Side-chain swaps in an antibody Fv modelled against a methyltransferase domain-containing protein

The target is a methyltransferase domain-containing protein from Shewanellaceae, possibly a single domain of it.

Target sequence: MHHCLVCHGHARYFYQDKKRSYFNCTACGFICSDPNTHLPQSVFKQRLGNEKMKLQAKHATFISTVITEFQKQQAQCLRILNYGYPLDGDLMDKIIGFGHLFFQFNPFDEVDSKMLKQKYDVIINYRVLEHFANPKRDWLLQSRLLKQGGWVIVETQLLNDPAAFNSWHFINDATRISFYQAQTLNYLAELCELSEVFNNGTLIVLKKN

Starting Fv sequence: VH: EVQLQESGPSLVKPSQTLSLTCSVTGDSVTSNLWSWIRKFPGNKLEYMGYISVVGVTRYHPSLKSRISITRDTSKNQYYLQLNSVTTEDTATYYCARFVADYWGQGTSVTVSS VL: DIVLTQSPATLSVTPGDSVSLSCRASQSELGYYHWYQQKSHESPRLLIKYESYRESGIPSRFSGSGSGTDFTLSINSVETEDFGMYFCQQSDERGSTFGGGTKLEIK

Modelled complex:
Amino acid sequence: MHHCLVCHGHARYFYQDKKRSYFNCTACGFICSDPNTHLPQSVFKQRLGNEKMKLQAKHATFISTVITEFQKQQAQCLRILNYGYPLDGDLMDKIIGFGHLFFQFNPFDEVDSKMLKQKYDVIINYRVLEHFANPKRDWLLQSRLLKQGGWVIVETQLLNDPAAFNSWHFINDATRISFYQAQTLNYLAELCELSEVFNNGTLIVLKKN
Amino acid sequence: EVQLQESGPSLVKPSQTLSLTCSVTGDSVTSNLWSWIRKFPGNKLEYMGYISVVGVTRYHPSLKSRISITRDTSKNQYYLQLNSVTTEDTATYYCARFVADYWGQGTSVTVSS
Amino acid sequence: DIVLTQSPATLSVTPGDSVSLSCRASQSELGYYHWYQQKSHESPRLLIKYESYRESGIPSRFSGSGSGTDFTLSINSVETEDFGMYFCQQSDERGSTFGGGTKLEIK
Repeated sequence: MHHCLVCHGHARYFYQDKKRSYFNCTACGFICSDPNTHLPQSVFKQRLGNEKMKLQAKHATFISTVITEFQKQQAQCLRILNYGYPLDGDLMDKIIGFGHLFFQFNPFDEVDSKMLKQKYDVIINYRVLEHFANPKRDWLLQSRLLKQGGWVIVETQLLNDPAAFNSWHFINDATRISFYQAQTLNYLAELCELSEVFNNGTLIVLKKN
Repeated sequence: EVQLQESGPSLVKPSQTLSLTCSVTGDSVTSNLWSWIRKFPGNKLEYMGYISVVGVTRYHPSLKSRISITRDTSKNQYYLQLNSVTTEDTATYYCARFVADYWGQGTSVTVSS
Repeated sequence: DIVLTQSPATLSVTPGDSVSLSCRASQSELGYYHWYQQKSHESPRLLIKYESYRESGIPSRFSGSGSGTDFTLSINSVETEDFGMYFCQQSDERGSTFGGGTKLEIK
């Protein structure tokens, strides 16, 4: 009997490729790979780091775009958290140049962090949802770190059609172990007391009630 | 390649306004966050404030009532204005690019009668 | 406001020694920490930013670490060019604060 890592409902066998079996939750639509096939921690960290280093410039541009939209609406100094793989110092400089505070927390490296002892106006999830081994924990943590009226901004790719899962290029990456449908995000948002403001399947904007 | 140079008076009388200029080459005053930092006798550093890429300013709380940082994009300069100075404002004043990766040479300012 | 206490105030070493310089915050405060070197008659020079990112052109013998309220600058195998003052700095939305400095001098 398999349990959904998000809602704890029934997760049924859904698909198998040469390397992994996948289970789909019948209640919230969350899809996960078999935990027995997850990469060892050190291999996971190395492969994730190698892939995310290729995305550094795009990651920083995404955050700068988000900041620019907030600055059109207010001049207040914001506390902004990058929840995921960290940007290098030169890219941090570029973001901080807008006059906001920019912080980073890497959930894939479980070192002690002062970043968990403060609250944020904006939390950024840039292409990281699929790597969470415990999505419920990561979402609830972000909700606790968020100020009232604060924002969670996500860039990801939702699975639009479960029938196309077997041809989806995302499943070829062994560091991607969690896969989300729109109903999964609805469940997580409700769990975290977040309201969806925008969602086009790749950019999702949530606000804490 | 980025160079910053402070200019202004070396002596200011108490109660007057200290006005300093930072001339920037190799970068634009609108492309980064630009700061004023001072070093007191006894080697204590104080971060005074900055002006951001978009012109937003932030100041040290103890200085907020008497400090102003502005810029002139046509001259590629930014400025410090510190009102109502006392002898306790005697220091070496630096302009710097955040995160203070480039510093000017510093200009010594004495406040005395 | 945050007070940054650097210790020791003076550290006397022989070239080739490895050393650690301490910066401690008065409270568990939440900005990033930076480290600077200032040699006689020079302006400060950024060594380490955001606690652990070495600035371009800084030798690999310099490294930064820390958590909570304790931050450390480490210098593996001190060279004669490394003698001088070292300052830590913390930045948050309330402003920025420098430590009182540590003098690294030849024994």

The site spans a helix carrying the acidic D90 and D93 and the nonpolar M92 and I96, a turn at G99, and a strand from L101 to Q104, with the basic R79 and K114 nearby. Numbering is sequential along each chain. Residues labelled heavy-chain or light-chain belong to the binder, and the rest to the target. All structures and binding effects are computed, not measured. Each step is compared with the parent sequence, the best design so far.

1. Light-chain S to G at position 28 (CDR-L1). All told, this variant is predicted to bind about as well as the parent sequence. Neither residue makes a steady target contact, so the hydroxyl appears dispensable. The swap is not kept.

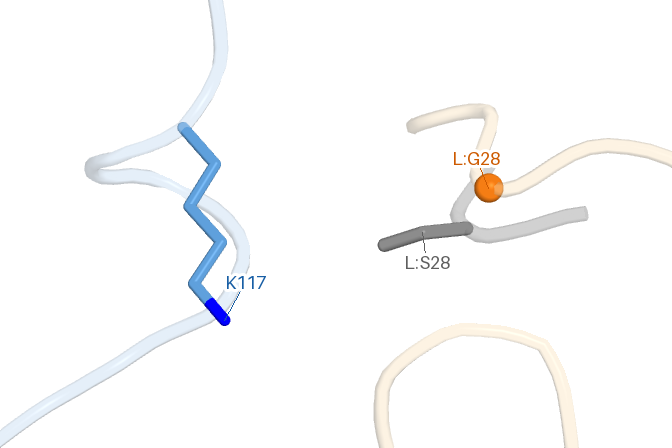
Light-chain S to G at position 28 near target K117, with the old side chain gray, the new one orange and target residues blue. Each close-up shows one of several predicted models, with close polar atoms joined by dashes; only those that persist from model to model count as bonds in the text.

2. Heavy-chain L to Y at position 33 (CDR-H1) and S to L at position 52 (CDR-H2), with light-chain G to P at position 31. Predicted affinity turns out far lower. In the parent sequence, heavy-chain L33 rests on G97, heavy-chain S52 grazes G97 to G99, and the light-chain G31 backbone hydrogen-bonds to K114. The variant cannot be placed reliably on the target. Crowding near G97 or a proline-stiffened loop could be responsible, and all three swaps are dropped.

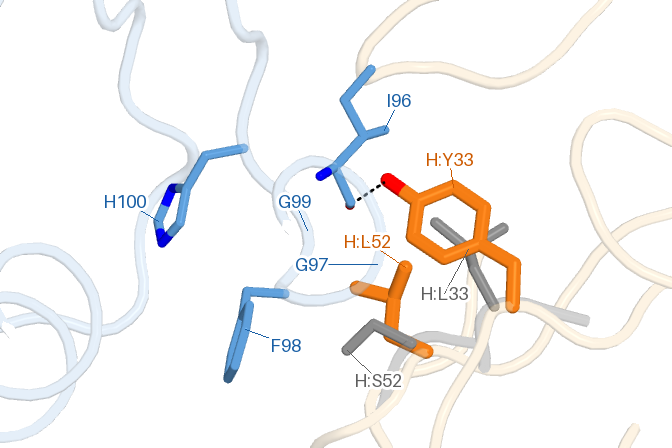
Heavy-chain L to Y at position 33 and S to L at position 52, beside target I96 to H100.

3. Heavy-chain L to F at position 33 and Y to F at position 50 (CDR-H2). Versus the parent sequence, this variant is probably a much weaker binder. Phenylalanine lacks the hydroxyl with which heavy-chain Y50 can hydrogen-bond to the G99 backbone, and a ring again replaces the leucine against G97. No dependable pose emerges to show which matters, and neither swap is kept.

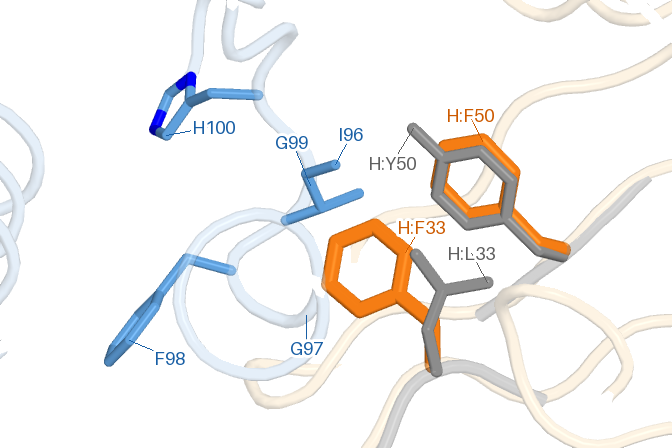
Heavy-chain L to F at position 33 and Y to F at position 50, overlaid on the parent pose beside target I96 to H100.

4. Heavy-chain V to P at position 99 (CDR-H3) and light-chain Y to N at position 32 (CDR-L1). This form is modelled to grip the target more tightly. The proline packs against D93, which valine only brushed. The asparagine gives up tyrosine's contacts with M92, F103, M115 and the Q104 backbone, and hydrogen-bonds to the F102 backbone. Light-chain G31 loses its bond to K114, while light-chain E29 and L30 engage R79, suggesting that the loop resettles. Both swaps are carried forward, with the credit undivided.

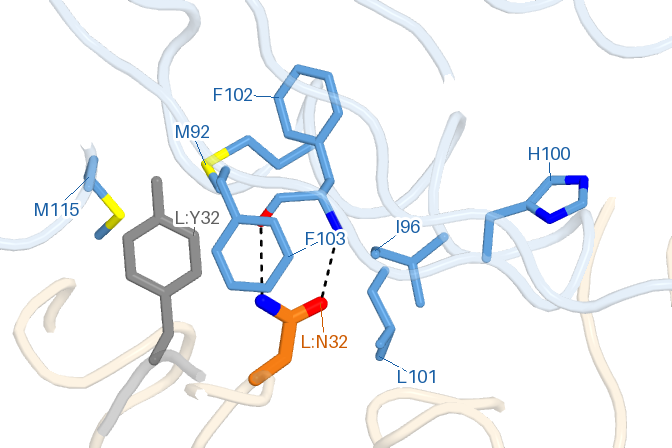
Light-chain Y to N at position 32, with target M92, I96, H100 to F103 and M115.

5. Light-chain L to N at position 30 (CDR-L1) and Y to R at position 53 (CDR-L2). All told, the variant is predicted to bind far more weakly. The leucine's backbone bonds to R79 and Q118 and its packing on K114 and Q118 give way to contact with M115 alone. Arginine pairs with D90 but forfeits tyrosine's packing on D88, G89 and M92 and its bond to Q104. The pose shifts, and the new salt bridge apparently cannot offset the losses. Both swaps are discarded.

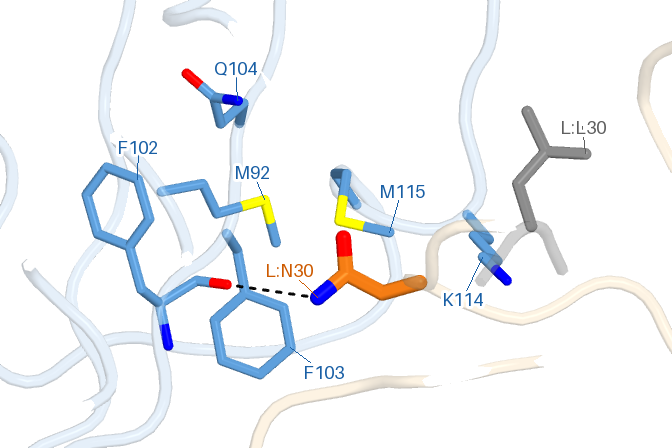
Light-chain L to N at position 30, with the parent overlaid on the new pose, among target M92, F102 to Q104, K114 and M115.

6. Heavy-chain V to K at position 56 (CDR-H2). Computed affinity falls sharply. Valine lightly touches Q71 and A75, and lysine just reaches Q74. These marginal contacts do not explain the drop, and valine stays.

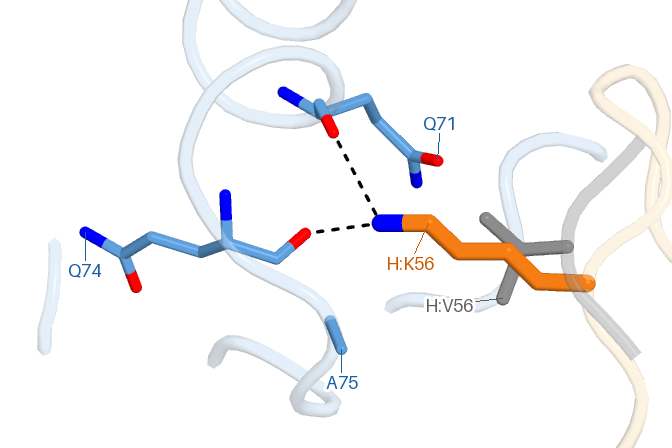
Heavy-chain V to K at position 56, near target Q71, Q74 and A75.

7. Light-chain N to L at position 32. Versus the parent sequence, this variant is probably the stronger binder. The hydrogen bond to the F102 backbone is traded for packing against I96, L101 and F103, and light-chain L30 gains contact with M115. This lone swap suggests that covering the hydrophobic patch is worth more than the polar bond. Leucine is carried forward.

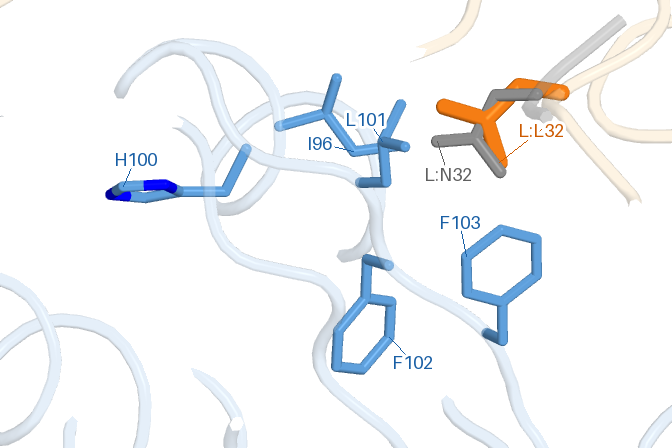
Light-chain N to L at position 32, facing target I96 and H100 to F103.

8. Heavy-chain N to Y at position 32 (CDR-H1) and D to S at position 101 (CDR-H3), with light-chain E to L at position 51 (CDR-L2). This form is expected to hold the target more tightly. Tyrosine lies against D93 and K94, where asparagine had no steady contact. Serine removes a negative charge near D93, which now pairs with heavy-chain R97. Leucine packs on K114, giving up glutamate's salt bridge but also its like-charge approach to D112. Added packing and reduced repulsion may both help, and all three swaps join the parent sequence.

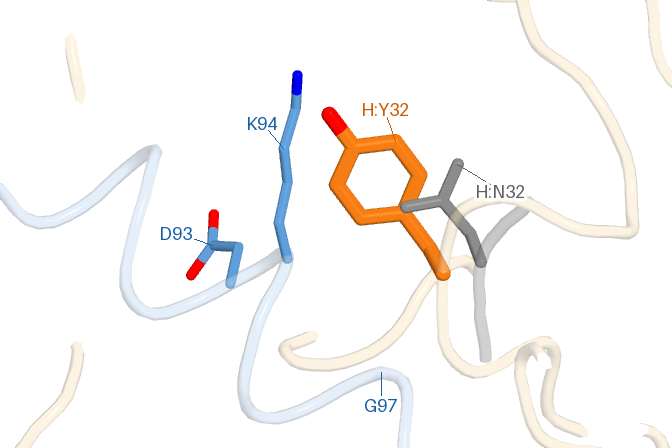
Heavy-chain N to Y at position 32, with target D93, K94 and G97.

9. Heavy-chain Y to A at position 50. All told, predicted binding is about the same. Alanine loses both the packing on G99 and the hydrogen bond to its backbone, so these seem to contribute little. By inference, the ring at heavy-chain position 33 is the likelier cause in step 3. The tyrosine stays.

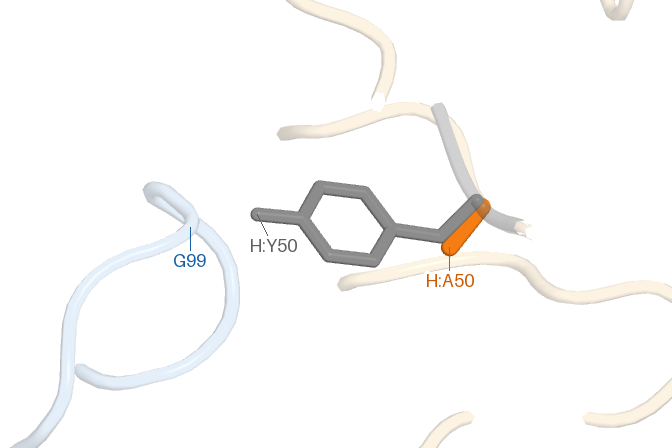
Heavy-chain Y to A at position 50, opposite target G99.

10. Light-chain K to N at position 49 (framework). Predicted affinity turns out lower. Lysine packs on G89 and D93 and forms salt bridges with D90 and D93, whereas the short, neutral asparagine only skims D93. Heavy-chain Y32 and R97 pick up D90, apparently without replacing a positive charge placed between both aspartates. Lysine is retained.

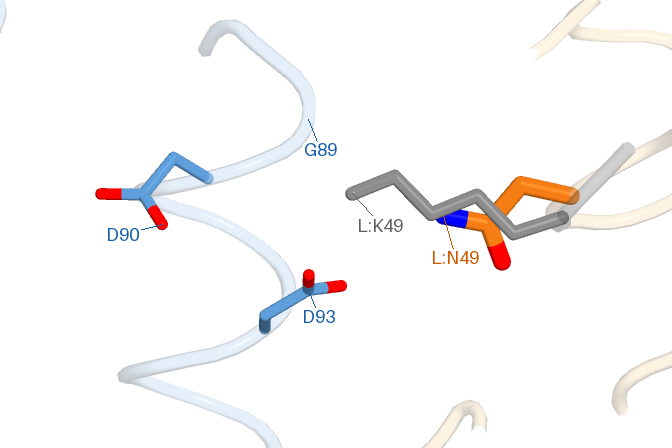
Light-chain K to N at position 49, near target G89, D90 and D93.

11. Heavy-chain Y to N at position 32 and P to V at position 99, with light-chain L to I at position 30. Versus the parent sequence, this variant is probably the weaker binder. The two reversions remove packing on D93 and K94, and heavy-chain R97 loses its salt bridge. Isoleucine preserves the backbone bond to R79 and contacts with M115 and Q118, exchanging K114 for F103. Thinner coverage of D93 is a plausible cause, though it is not isolated. None of the swaps is kept.

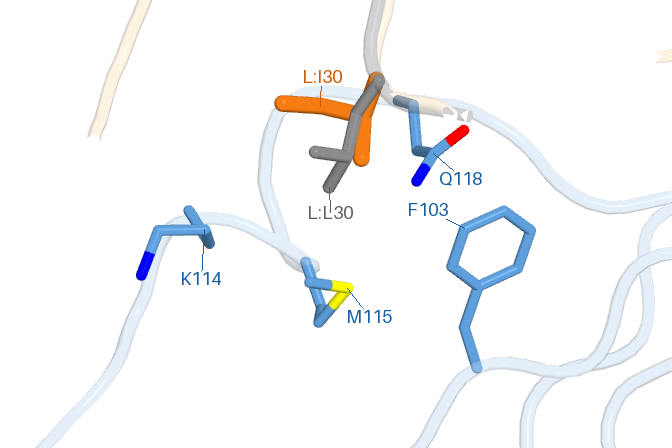
Light-chain L to I at position 30, among target F103, K114, M115 and Q118.

12. Light-chain L to Y at position 32 and Y to I at position 50 (CDR-L2). This form is modelled to grip less tightly. The new tyrosine keeps contact with L101 and F103, adds I96 and bonds to the F102 backbone. Isoleucine retains M92 but loses the old ring's packing on D93 and I96 and its hydrogen bonds to D93. Salt bridges from light-chain E29 to R79 and light-chain K49 to D90 also disappear. Either swap could be responsible, and both are dropped.

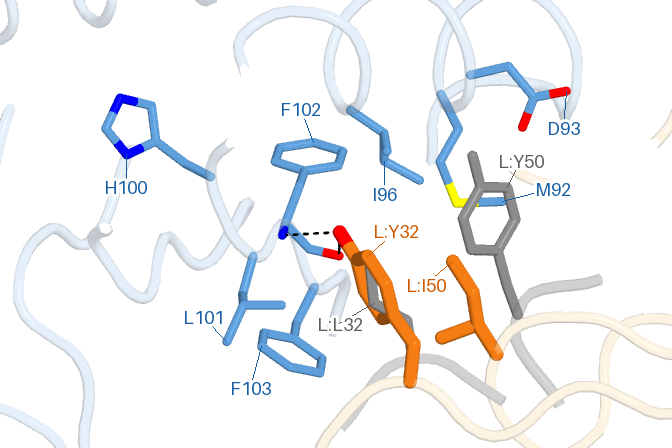
Light-chain L to Y at position 32 and Y to I at position 50, against target M92, D93, I96 and H100 to F103.

13. Light-chain Y to I at position 53 and S to E at position 91 (CDR-L3). All told, the variant is predicted to bind much like the parent sequence. Isoleucine keeps G89 but loses M92 and the bond to Q104, while glutamate packs on L101, which serine hardly reached. The heavy-chain R97 salt bridge also lapses. The changes may be minor or may cancel, and the parent sequence stands.

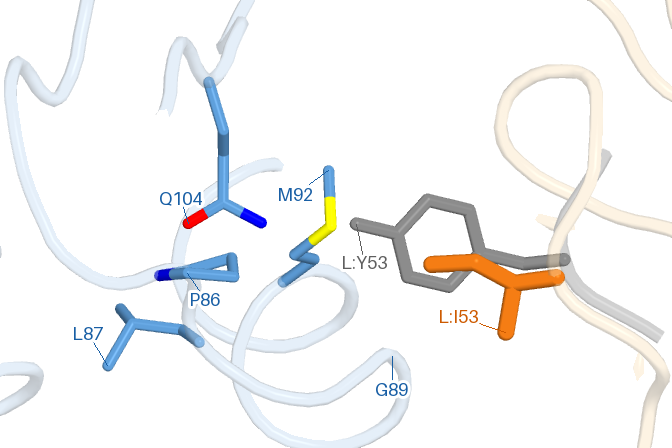
Light-chain Y to I at position 53, with target P86, L87, G89, M92 and Q104.

14. Heavy-chain S to G at position 52, with light-chain K to D at position 49 and L to H at position 51. Predicted affinity turns out far lower. Glycine loses serine's packing on F98, and histidine keeps K114 while adding M115. Aspartate replaces the salt bridges to D90 and D93 with a like charge beside D93. Given step 10, this reversal is the likeliest cause, although the other swaps may contribute. None is kept.

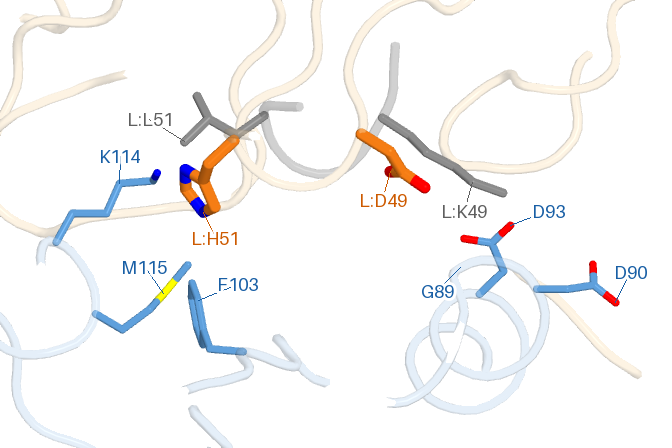
Light-chain K to D at position 49 and L to H at position 51, near target G89, D90, D93, F103, K114 and M115.

The best design overall comes from step 8, with a confidently modelled interface and far better predicted binding than the start. It carries heavy-chain Y32, P99 and S101 and light-chain L32 and L51.

Final Fv sequence: VH: EVQLQESGPSLVKPSQTLSLTCSVTGDSVTSYLWSWIRKFPGNKLEYMGYISVVGVTRYHPSLKSRISITRDTSKNQYYLQLNSVTTEDTATYYCARFPASYWGQGTSVTVSS VL: DIVLTQSPATLSVTPGDSVSLSCRASQSELGLYHWYQQKSHESPRLLIKYLSYRESGIPSRFSGSGSGTDFTLSINSVETEDFGMYFCQQSDERGSTFGGGTKLEIK

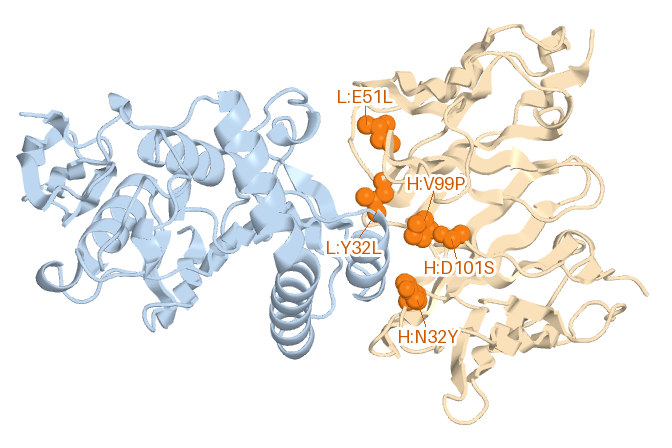
The final complex, with the target pale blue, the binder pale orange and side chains that differ from the start as orange spheres.

The predictions favor a binder that surrounds the acidic face of the helix. Light-chain K49 supplies positive charge to D90 and D93, joined at D93 by heavy-chain R97. Heavy-chain Y32 and P99 and light-chain Y50 pack around D93, with a neutral residue at heavy-chain position 101, though these were tested only alongside other swaps. The patch at L101 and F103 prefers leucine to asparagine at light-chain position 32. Beside it, the best design has leucines at light-chain positions 30 and 51 against K114, and light-chain E29 and E93 paired with R79.

The predictions disfavor acidic side chains near D93, loss of light-chain K49, lysine at heavy-chain position 56 and, less certainly, aromatic rings at heavy-chain position 33. Light-chain position 28 and heavy-chain position 50 appear to tolerate smaller residues.